User: The target is the molybdopterin synthase sulfur carrier subunit from Thermoprotei.

Target sequence: MKITILFFATLRDKFGKEKTVKLNRNSTRLIEVISKVDGLKEEIVEGGSIKKMYKILVNGINVEFLDKLDTLVRDGDEICIFPPAGGG

Starting nanobody, numbered sequentially: EVQLVESGGGLVEAGGSLRLSCVASGLTSSLLHVAWFRQVPGQEREFVSHIFLLGSSAYYADSVKGRFTISRDNAKNAMYLQMNELKPDDTAVYYCAASSSLDVNVYYPNFADFWGQGTQVTVSS

The predicted pose of the binder on its target:
């Protein structure tokens, strides 16, 4: 499967605008996709949870409305990651 | 202060096609989510399709997946719903809906800050 990750605001300086993750399966948990991008887990995850004020959207829906880091993602899904708000 | 205006509804035979339009005006640069909902009299509004405007994601209710295609024209501030292989069960008033809030659940009508007036789609057998 192929997952696209879009980065916003200051995360673009660290990770660029976009990353593509390819995995040899039909679906996986969001945390597994995050773990495939060097440095991303350390940036947005702490103690098994999404760091406060970071937002992760799967196909435009914040994962807090889904299963958080356990949210299932599939081929062609789009993940958008936003750092804490308030910095211009 | 966003206005949404739907058009393109009408009467069509089963198996036919229609293309709905939703044109946004006002403070449209703040919009993040645009969706189509539909409503049969006596029922709640039902999610049909969604675009997240900061990405390229489009999503569909299972009942329309493969038959309906949502698209947008950013230059015209317009969103379209191409409806193919129409069935009598698709008969409803179709509403364009939008939100400027990032943290919303678009599957539920309460996500929307703005609604259009609706356009009637009637599919005869």
């Amino acid at each position: 499967m192929k997952i696209t990750i879009l980065f916003f605001a200051t995360l673009r300086d660290k990770f660029g605008k976009e990353k593509t993750v390819k995995l040899n399966r039909n679906s996986t948990r969001l945390i597994e996709v995050i773990s495939k991008v060097d440095g991303l887990k350390e940036e947005i995850v702490e103690g098994g949870s999404i760091k406060k004020m970071y937002k992760i959207l799967v196909n435009g829906i914040n994962v807090e409305f889904l299963d958080k880091l356990d949210t299932l993602v599939r081929d062609g899904d789009e993940i958008c990651i936003f750092p804490p708000a308030g910095g211009g | 202060e966003v206005q949404l205006v739907e058009s393109g509804g009408g009467l069509v035979e089963a198996g036919g096609s229609l293309r709905l339009s939703c044109v946004a005006s006002g403070l449209t640069s703040s919009l993040l989510h645009v969706a189509w909902f539909r409503q049969v009299p006596g029922q709640e509004r039902e999610f049909v399709s969604h675009i997240f405007l900061l990405g390229s994601s489009a999503y569909y209710a299972d009942s329309v997946k493969g038959r309906f295609t949502i698209s947008r024209d950013n230059a015209k501030n317009a969103m379209y719903l191409q409806m193919n292989e129409l069935k009598p069960d698709d008969t409803a008033v179709y509403y364009c809906a939008a939100s400027s809030s990032l943290d919303v659940n678009v599957y539920y009508p309460n996500f929307a800050d703005f609604w259009g007036q609706g356009t009637q789609v009637t599919v005869s057998s």

Reply: All structures and outcomes here are computed predictions, with no experimental check.

User: Say whether V104Y, in the nanobody's CDR3, raises binding.

Reply: It doesn't; it lowers predicted binding. V104 only grazes the target's F65, and with tyrosine the model finds no reliable binding arrangement. The larger ring may not fit there. The starting design remains the running best.

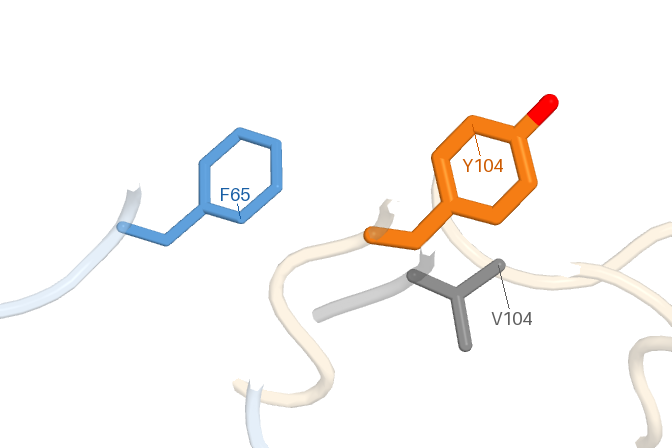
V104Y near the target's F65, with the old side chain gray, the new one orange and target residues blue. The close-ups each come from a single predicted structure, whose polar contacts are dashed; the text follows the consensus of the predictions, so the two can differ.

User: By your best estimate, do S56N and S57K together, in CDR2, strengthen, weaken or preserve binding?

Reply: They strengthen it greatly, by this estimate. N56 keeps serine's hydrogen bonds to the target's E78. S57 lay against the target's N59 and bonded to E78, whereas K57 lies along E78 and bonds to the backbone of G76. Lysine's reach and charge plausibly suit this acidic patch, though neither substitution is tested alone. The binder's H33 also gains contact with the target's G60, and its L102 shifts from the target's L57 to K55. Both substitutions enter the running best.

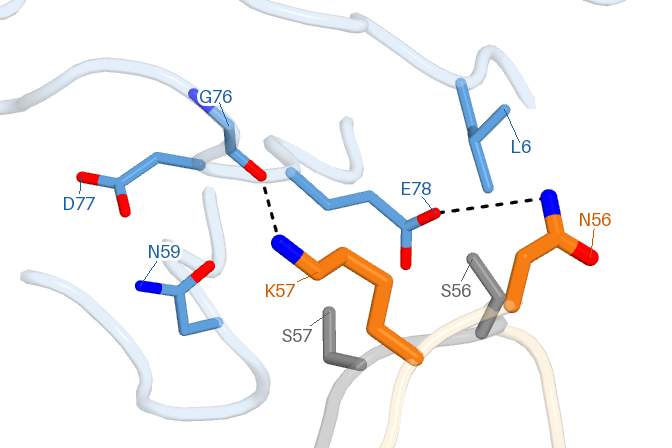
S56N and S57K with the target's L6, N59, G76, D77 and E78.

User: Does the CDR2 mutant with F52Q and Y59G lose or gain affinity relative to the running best?

Reply: It loses a great deal of predicted affinity. The binder's F52 covers the target's L57, G60, C80 and F82, while its Y59 touches and hydrogen-bonds to the target's N59. Without both rings, no convincing complex forms. Lost packing is a likely cause, but the blame can't be divided.

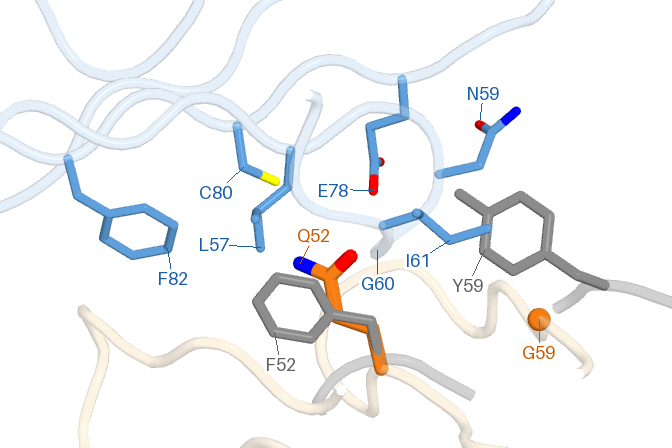
F52Q and Y59G with the target's L57, N59, G60, I61, E78, C80 and F82.

User: Say whether Y107L, in CDR3, raises binding.

Reply: It doesn't; modelled binding falls. Leucine rests on the target's I61 as tyrosine did, but the binder's L102 loses touch with the target's K55. A hydrophobic contact with I61 seems not to be all that matters, so tyrosine stays.

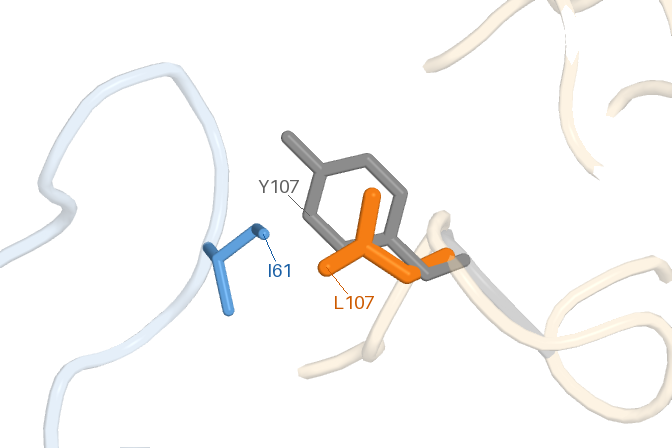
Y107L beside the target's I61.

User: What is your estimate for G55R with N56D, in CDR2: stronger, weaker or unchanged binding?

Reply: Much weaker, by this estimate. The binder's G55 just brushes the target's L6 and E78, and its N56 hydrogen-bonds to E78. The mutant has no dependable placement on the target. Arginine could crowd the loop, or aspartate could repel E78, and this pair can't separate the two.

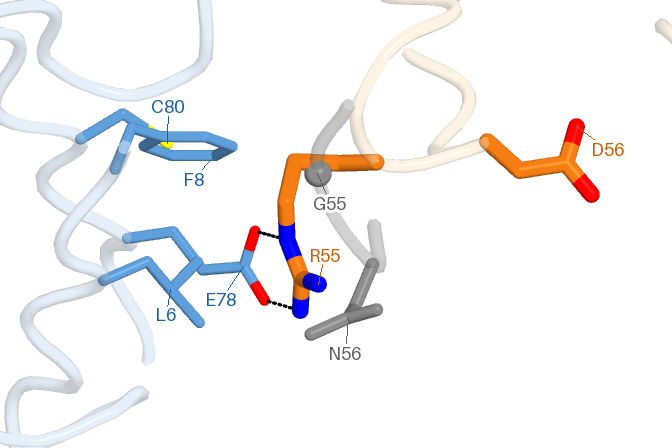
G55R and N56D with the target's L6, F8, E78 and C80.

User: Does the Y107F mutant lose or gain affinity against the running best?

Reply: It loses affinity in the prediction. The ring still meets the target's I61, but contacts shift elsewhere. On the target's G60, the binder's H50 replaces H33. On the target's N59, the binder's K57 replaces Y59, whose hydrogen bond is lost. The missing hydroxyl had no identified partner, so the contacts don't readily explain this shift.

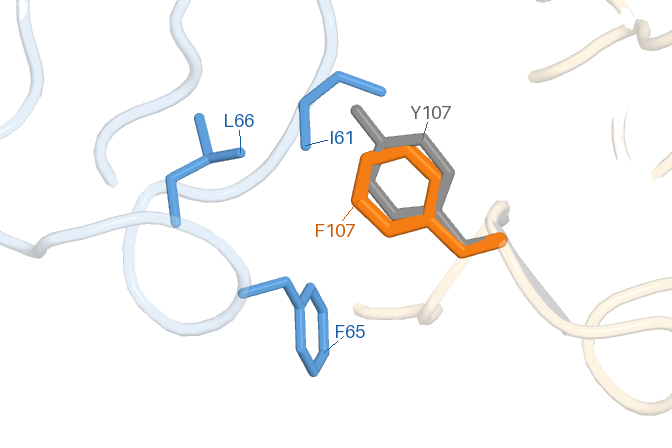
Y107F with the target's I61, F65 and L66, the old binder overlaid on the new pose.

User: Say whether F52Y raises binding.

Reply: It doesn't; predicted binding drops sharply. Phenylalanine sits on the target's L57, G60, C80 and F82, while tyrosine yields no trustworthy pose. This largely nonpolar patch probably lacks room or a bonding partner for the added hydroxyl.

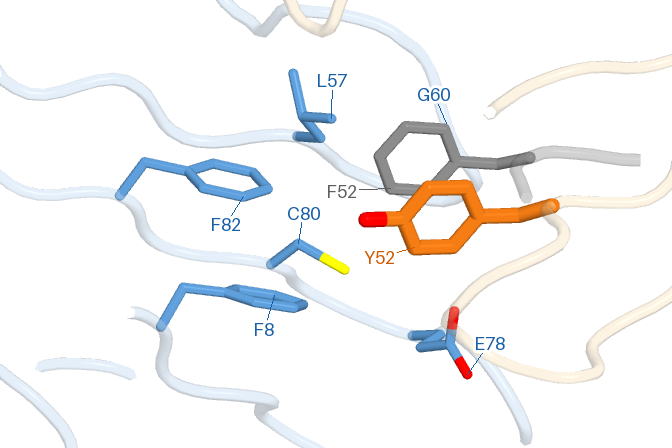
F52Y with the target's F8, L57, G60, E78, C80 and F82.

User: Would you estimate that V106P, in CDR3, strengthens, weakens or preserves binding?

Reply: Strengthens, by this estimate. Valine touched the target's I61, and proline reaches both I61 and G60. The backbones of the binder's L102 and V104 also gain hydrogen bonds to the target's N62. Proline restricts backbone motion, so it may hold CDR3 in a shape that fits this target loop. V106P joins the running best.

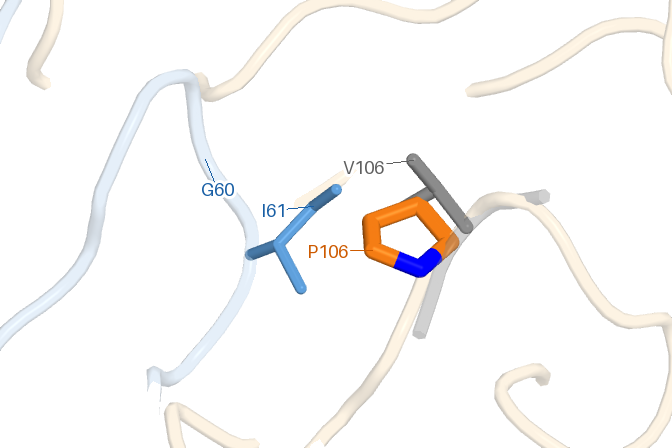
V106P against the target's G60 and I61.

User: Does the F52L mutant lose or gain affinity against the new running best?

Reply: It is predicted to lose heavily. Leucine keeps the target's L57 and C80 but gives up G60 and F82. Taken with F52Y, this suggests that the site needs a side chain both broad and nonpolar, so phenylalanine stays.

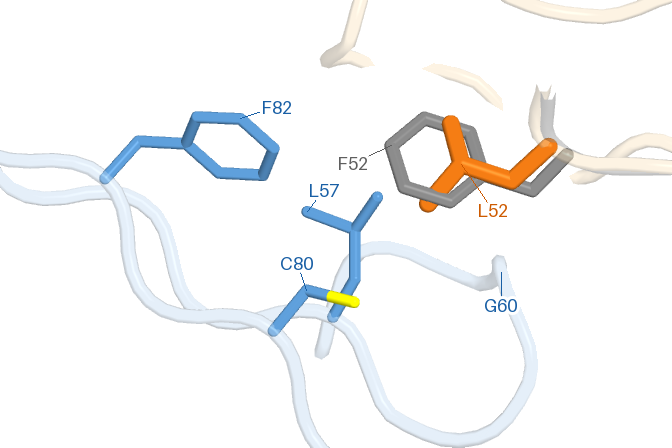
F52L with the target's L57, G60, C80 and F82.

User: Say whether Y107R raises binding.

Reply: It does, by a large predicted margin. Arginine keeps tyrosine's contact with the target's I61 and adds a hydrogen bond to the target's N59 backbone. The binder's L102 also regains the target's L57. Arginine's long stem can pack while its tip donates a bond, a combination that leucine and phenylalanine can't offer. Y107R is carried forward.

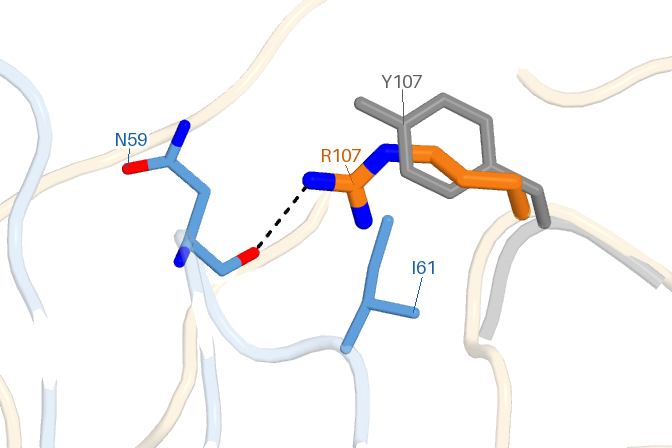
Y107R with the target's N59 and I61.

User: What is your best estimate for L54I, in CDR2: stronger, weaker or preserved binding?

Reply: Far weaker, by this estimate. Both isomers contact the target's F8 and F82. However, the binder's L102 and V104 lose their backbone bonds to the target's N62, and its P106 leaves the target's G60. Isoleucine branches closer to the backbone, which might tilt the binder enough to disturb CDR3. Leucine stays.

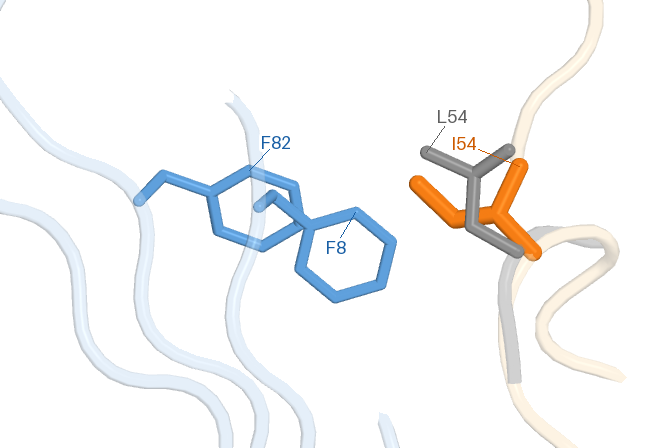
L54I against the target's F8 and F82.

User: Does the R107K mutant lose or gain affinity relative to the running best?

Reply: It loses much of its computed affinity. Lysine preserves the charge and the contact with the target's I61, but not the bond to the target's N59 backbone. The binder's P106 also slips off the target's G60. Arginine's reach and broad bonding tip appear to matter more than charge alone.

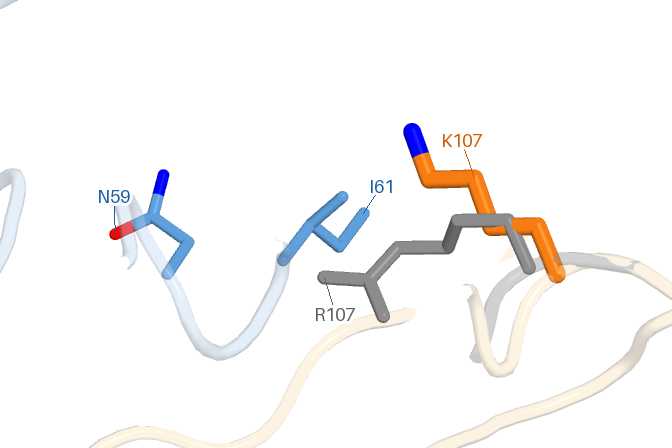
R107K with the target's N59 and I61.

User: Say whether Y59W in CDR2, with D103F in CDR3, raises binding.

Reply: It doesn't; the pair lowers predicted binding steeply. Tryptophan touches the target's N59 as tyrosine did. D103 had a salt bridge to the target's K55 and a hydrogen bond to N62, while phenylalanine merely lies against them. The binder's L102 and V104 lose their bonds to N62, and L102 leaves the target's L57. The lost polar links are a plausible cause, though tryptophan may contribute.

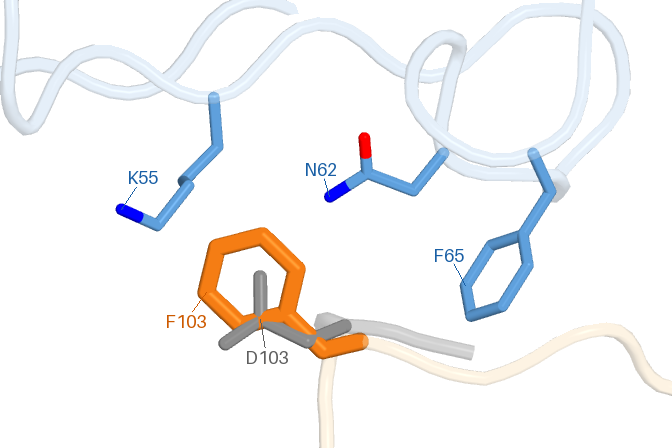
D103F with the target's K55, N62 and F65.

User: By your estimate, does G55Y with D103L strengthen, weaken or preserve binding?

Reply: Weakens it greatly, by this estimate. Tyrosine presses on the target's L6 and E78, which glycine scarcely reached. Leucine trades aspartate's bonds for packing on the target's N62, E64 and F65.

CDR2 also rearranges. The binder's K57 gains a salt bridge and its Y59 a hydrogen bond, both to E78. Meanwhile, N56 loses its backbone bond to E78, K57 its bond to the target's G76, and F52 its contact with the target's G60. The new contacts apparently don't compensate, and either substitution could be responsible.

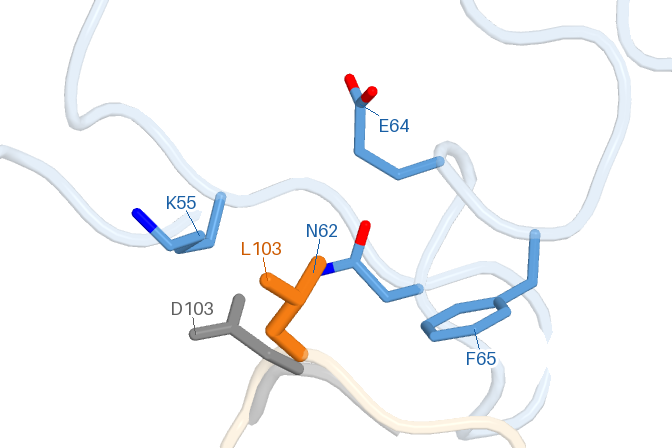
D103L with the target's K55, N62, E64 and F65.

User: Does the V104M mutant lose or gain affinity against the running best?

Reply: It suffers a large predicted loss. V104 has a backbone-to-backbone hydrogen bond with the target's N62, whereas methionine only skims N62 and F65. The binder's P106 also loses the target's G60. As with tyrosine earlier, a larger side chain seems to unsettle the fit, so valine stays.

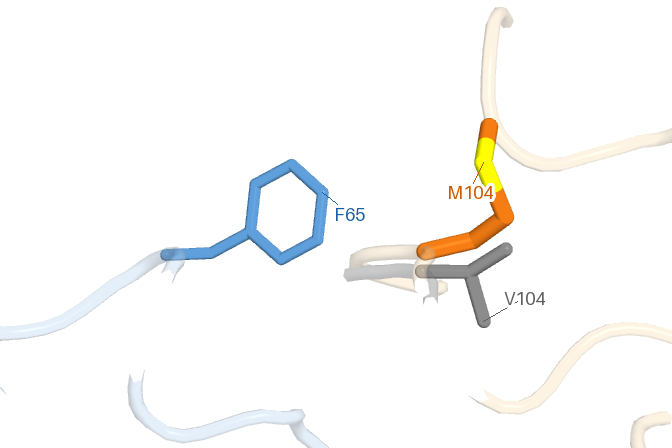
V104M near the target's F65.

User: Say whether H50S, in CDR2, raises binding.

Reply: It doesn't; modelled binding falls a long way. In the running best, H50 rests on the target's G60, but serine makes no lasting contact. The binder's H33 leaves G60 too, and its L102 and V104 lose their bonds to the target's N62, despite a new salt bridge from its K57 to the target's D77. Histidine's bulk may support the neighboring contacts.

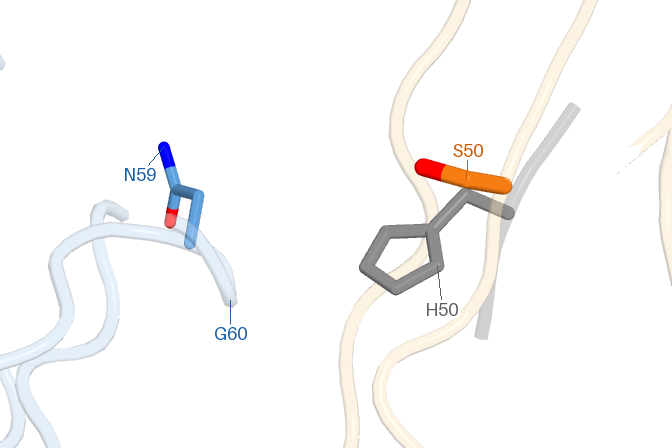
H50S with the target's N59 and G60.

User: Would you estimate that N56R strengthens, weakens or preserves binding?

Reply: Roughly preserves it, by this estimate. Arginine keeps the backbone bond to the target's E78, and adds contact with L6 and a salt bridge to E18. These bring no clear benefit, perhaps because fixing a flexible, charged side chain in place has its own cost. N56 stays.

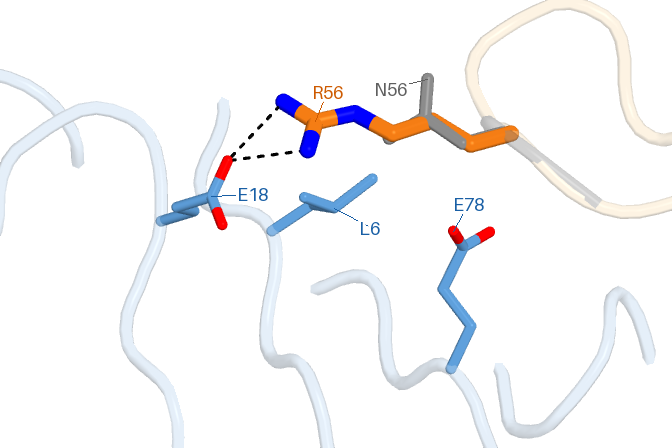
N56R with the target's L6, E18 and E78.

User: Which design is best overall?

Reply: The one carrying S56N, S57K, V106P and Y107R. It is predicted to bind far better than the start, with a confidently modelled interface.

Its sequence is: EVQLVESGGGLVEAGGSLRLSCVASGLTSSLLHVAWFRQVPGQEREFVSHIFLLGNKAYYADSVKGRFTISRDNAKNAMYLQMNELKPDDTAVYYCAASSSLDVNPRYPNFADFWGQGTQVTVSS

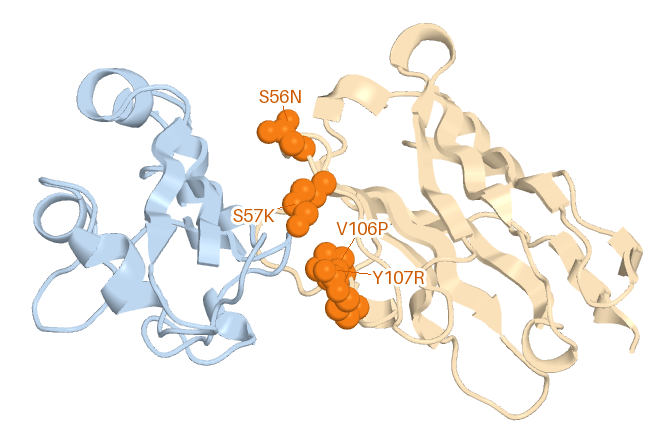
The final complex, with the target pale blue, the binder pale orange and side chains that differ from the start as orange spheres.

User: What does this target want from a binder?

Reply: The predictions favor precisely shaped nonpolar side chains on the target's strands: the binder's F52 over L57, C80 and F82, its L54 on F8 and F82, and its L102 on K55, L57 and F82.

Around the target's loop from N59 to N62, they favor close packing combined with hydrogen bonds. The binder's H33 and H50 cover G60, its Y59 meets N59, and its rigid P106 spans G60 and I61. Its R107 lies on I61 and bonds to the N59 backbone, while compact V104 and L102 offer their backbones to N62.

Polar contacts complete the interface, with the binder's acidic D103 pairing with the target's K55 and its long K57 reaching the target's G76 backbone. Binder position 56 bonds to the target's E78 through its backbone and accepts asparagine or arginine.

The predictions argue against even conservative swaps at binder positions 52, 54 and 107, a larger side chain at 104, or serine at 50. Bulk at 55 and hydrophobic residues at 103 also look unfavorable, though they appear only in paired substitutions. Extra contacts seem to be worth little if they cost the fit around the target's G60 and N62.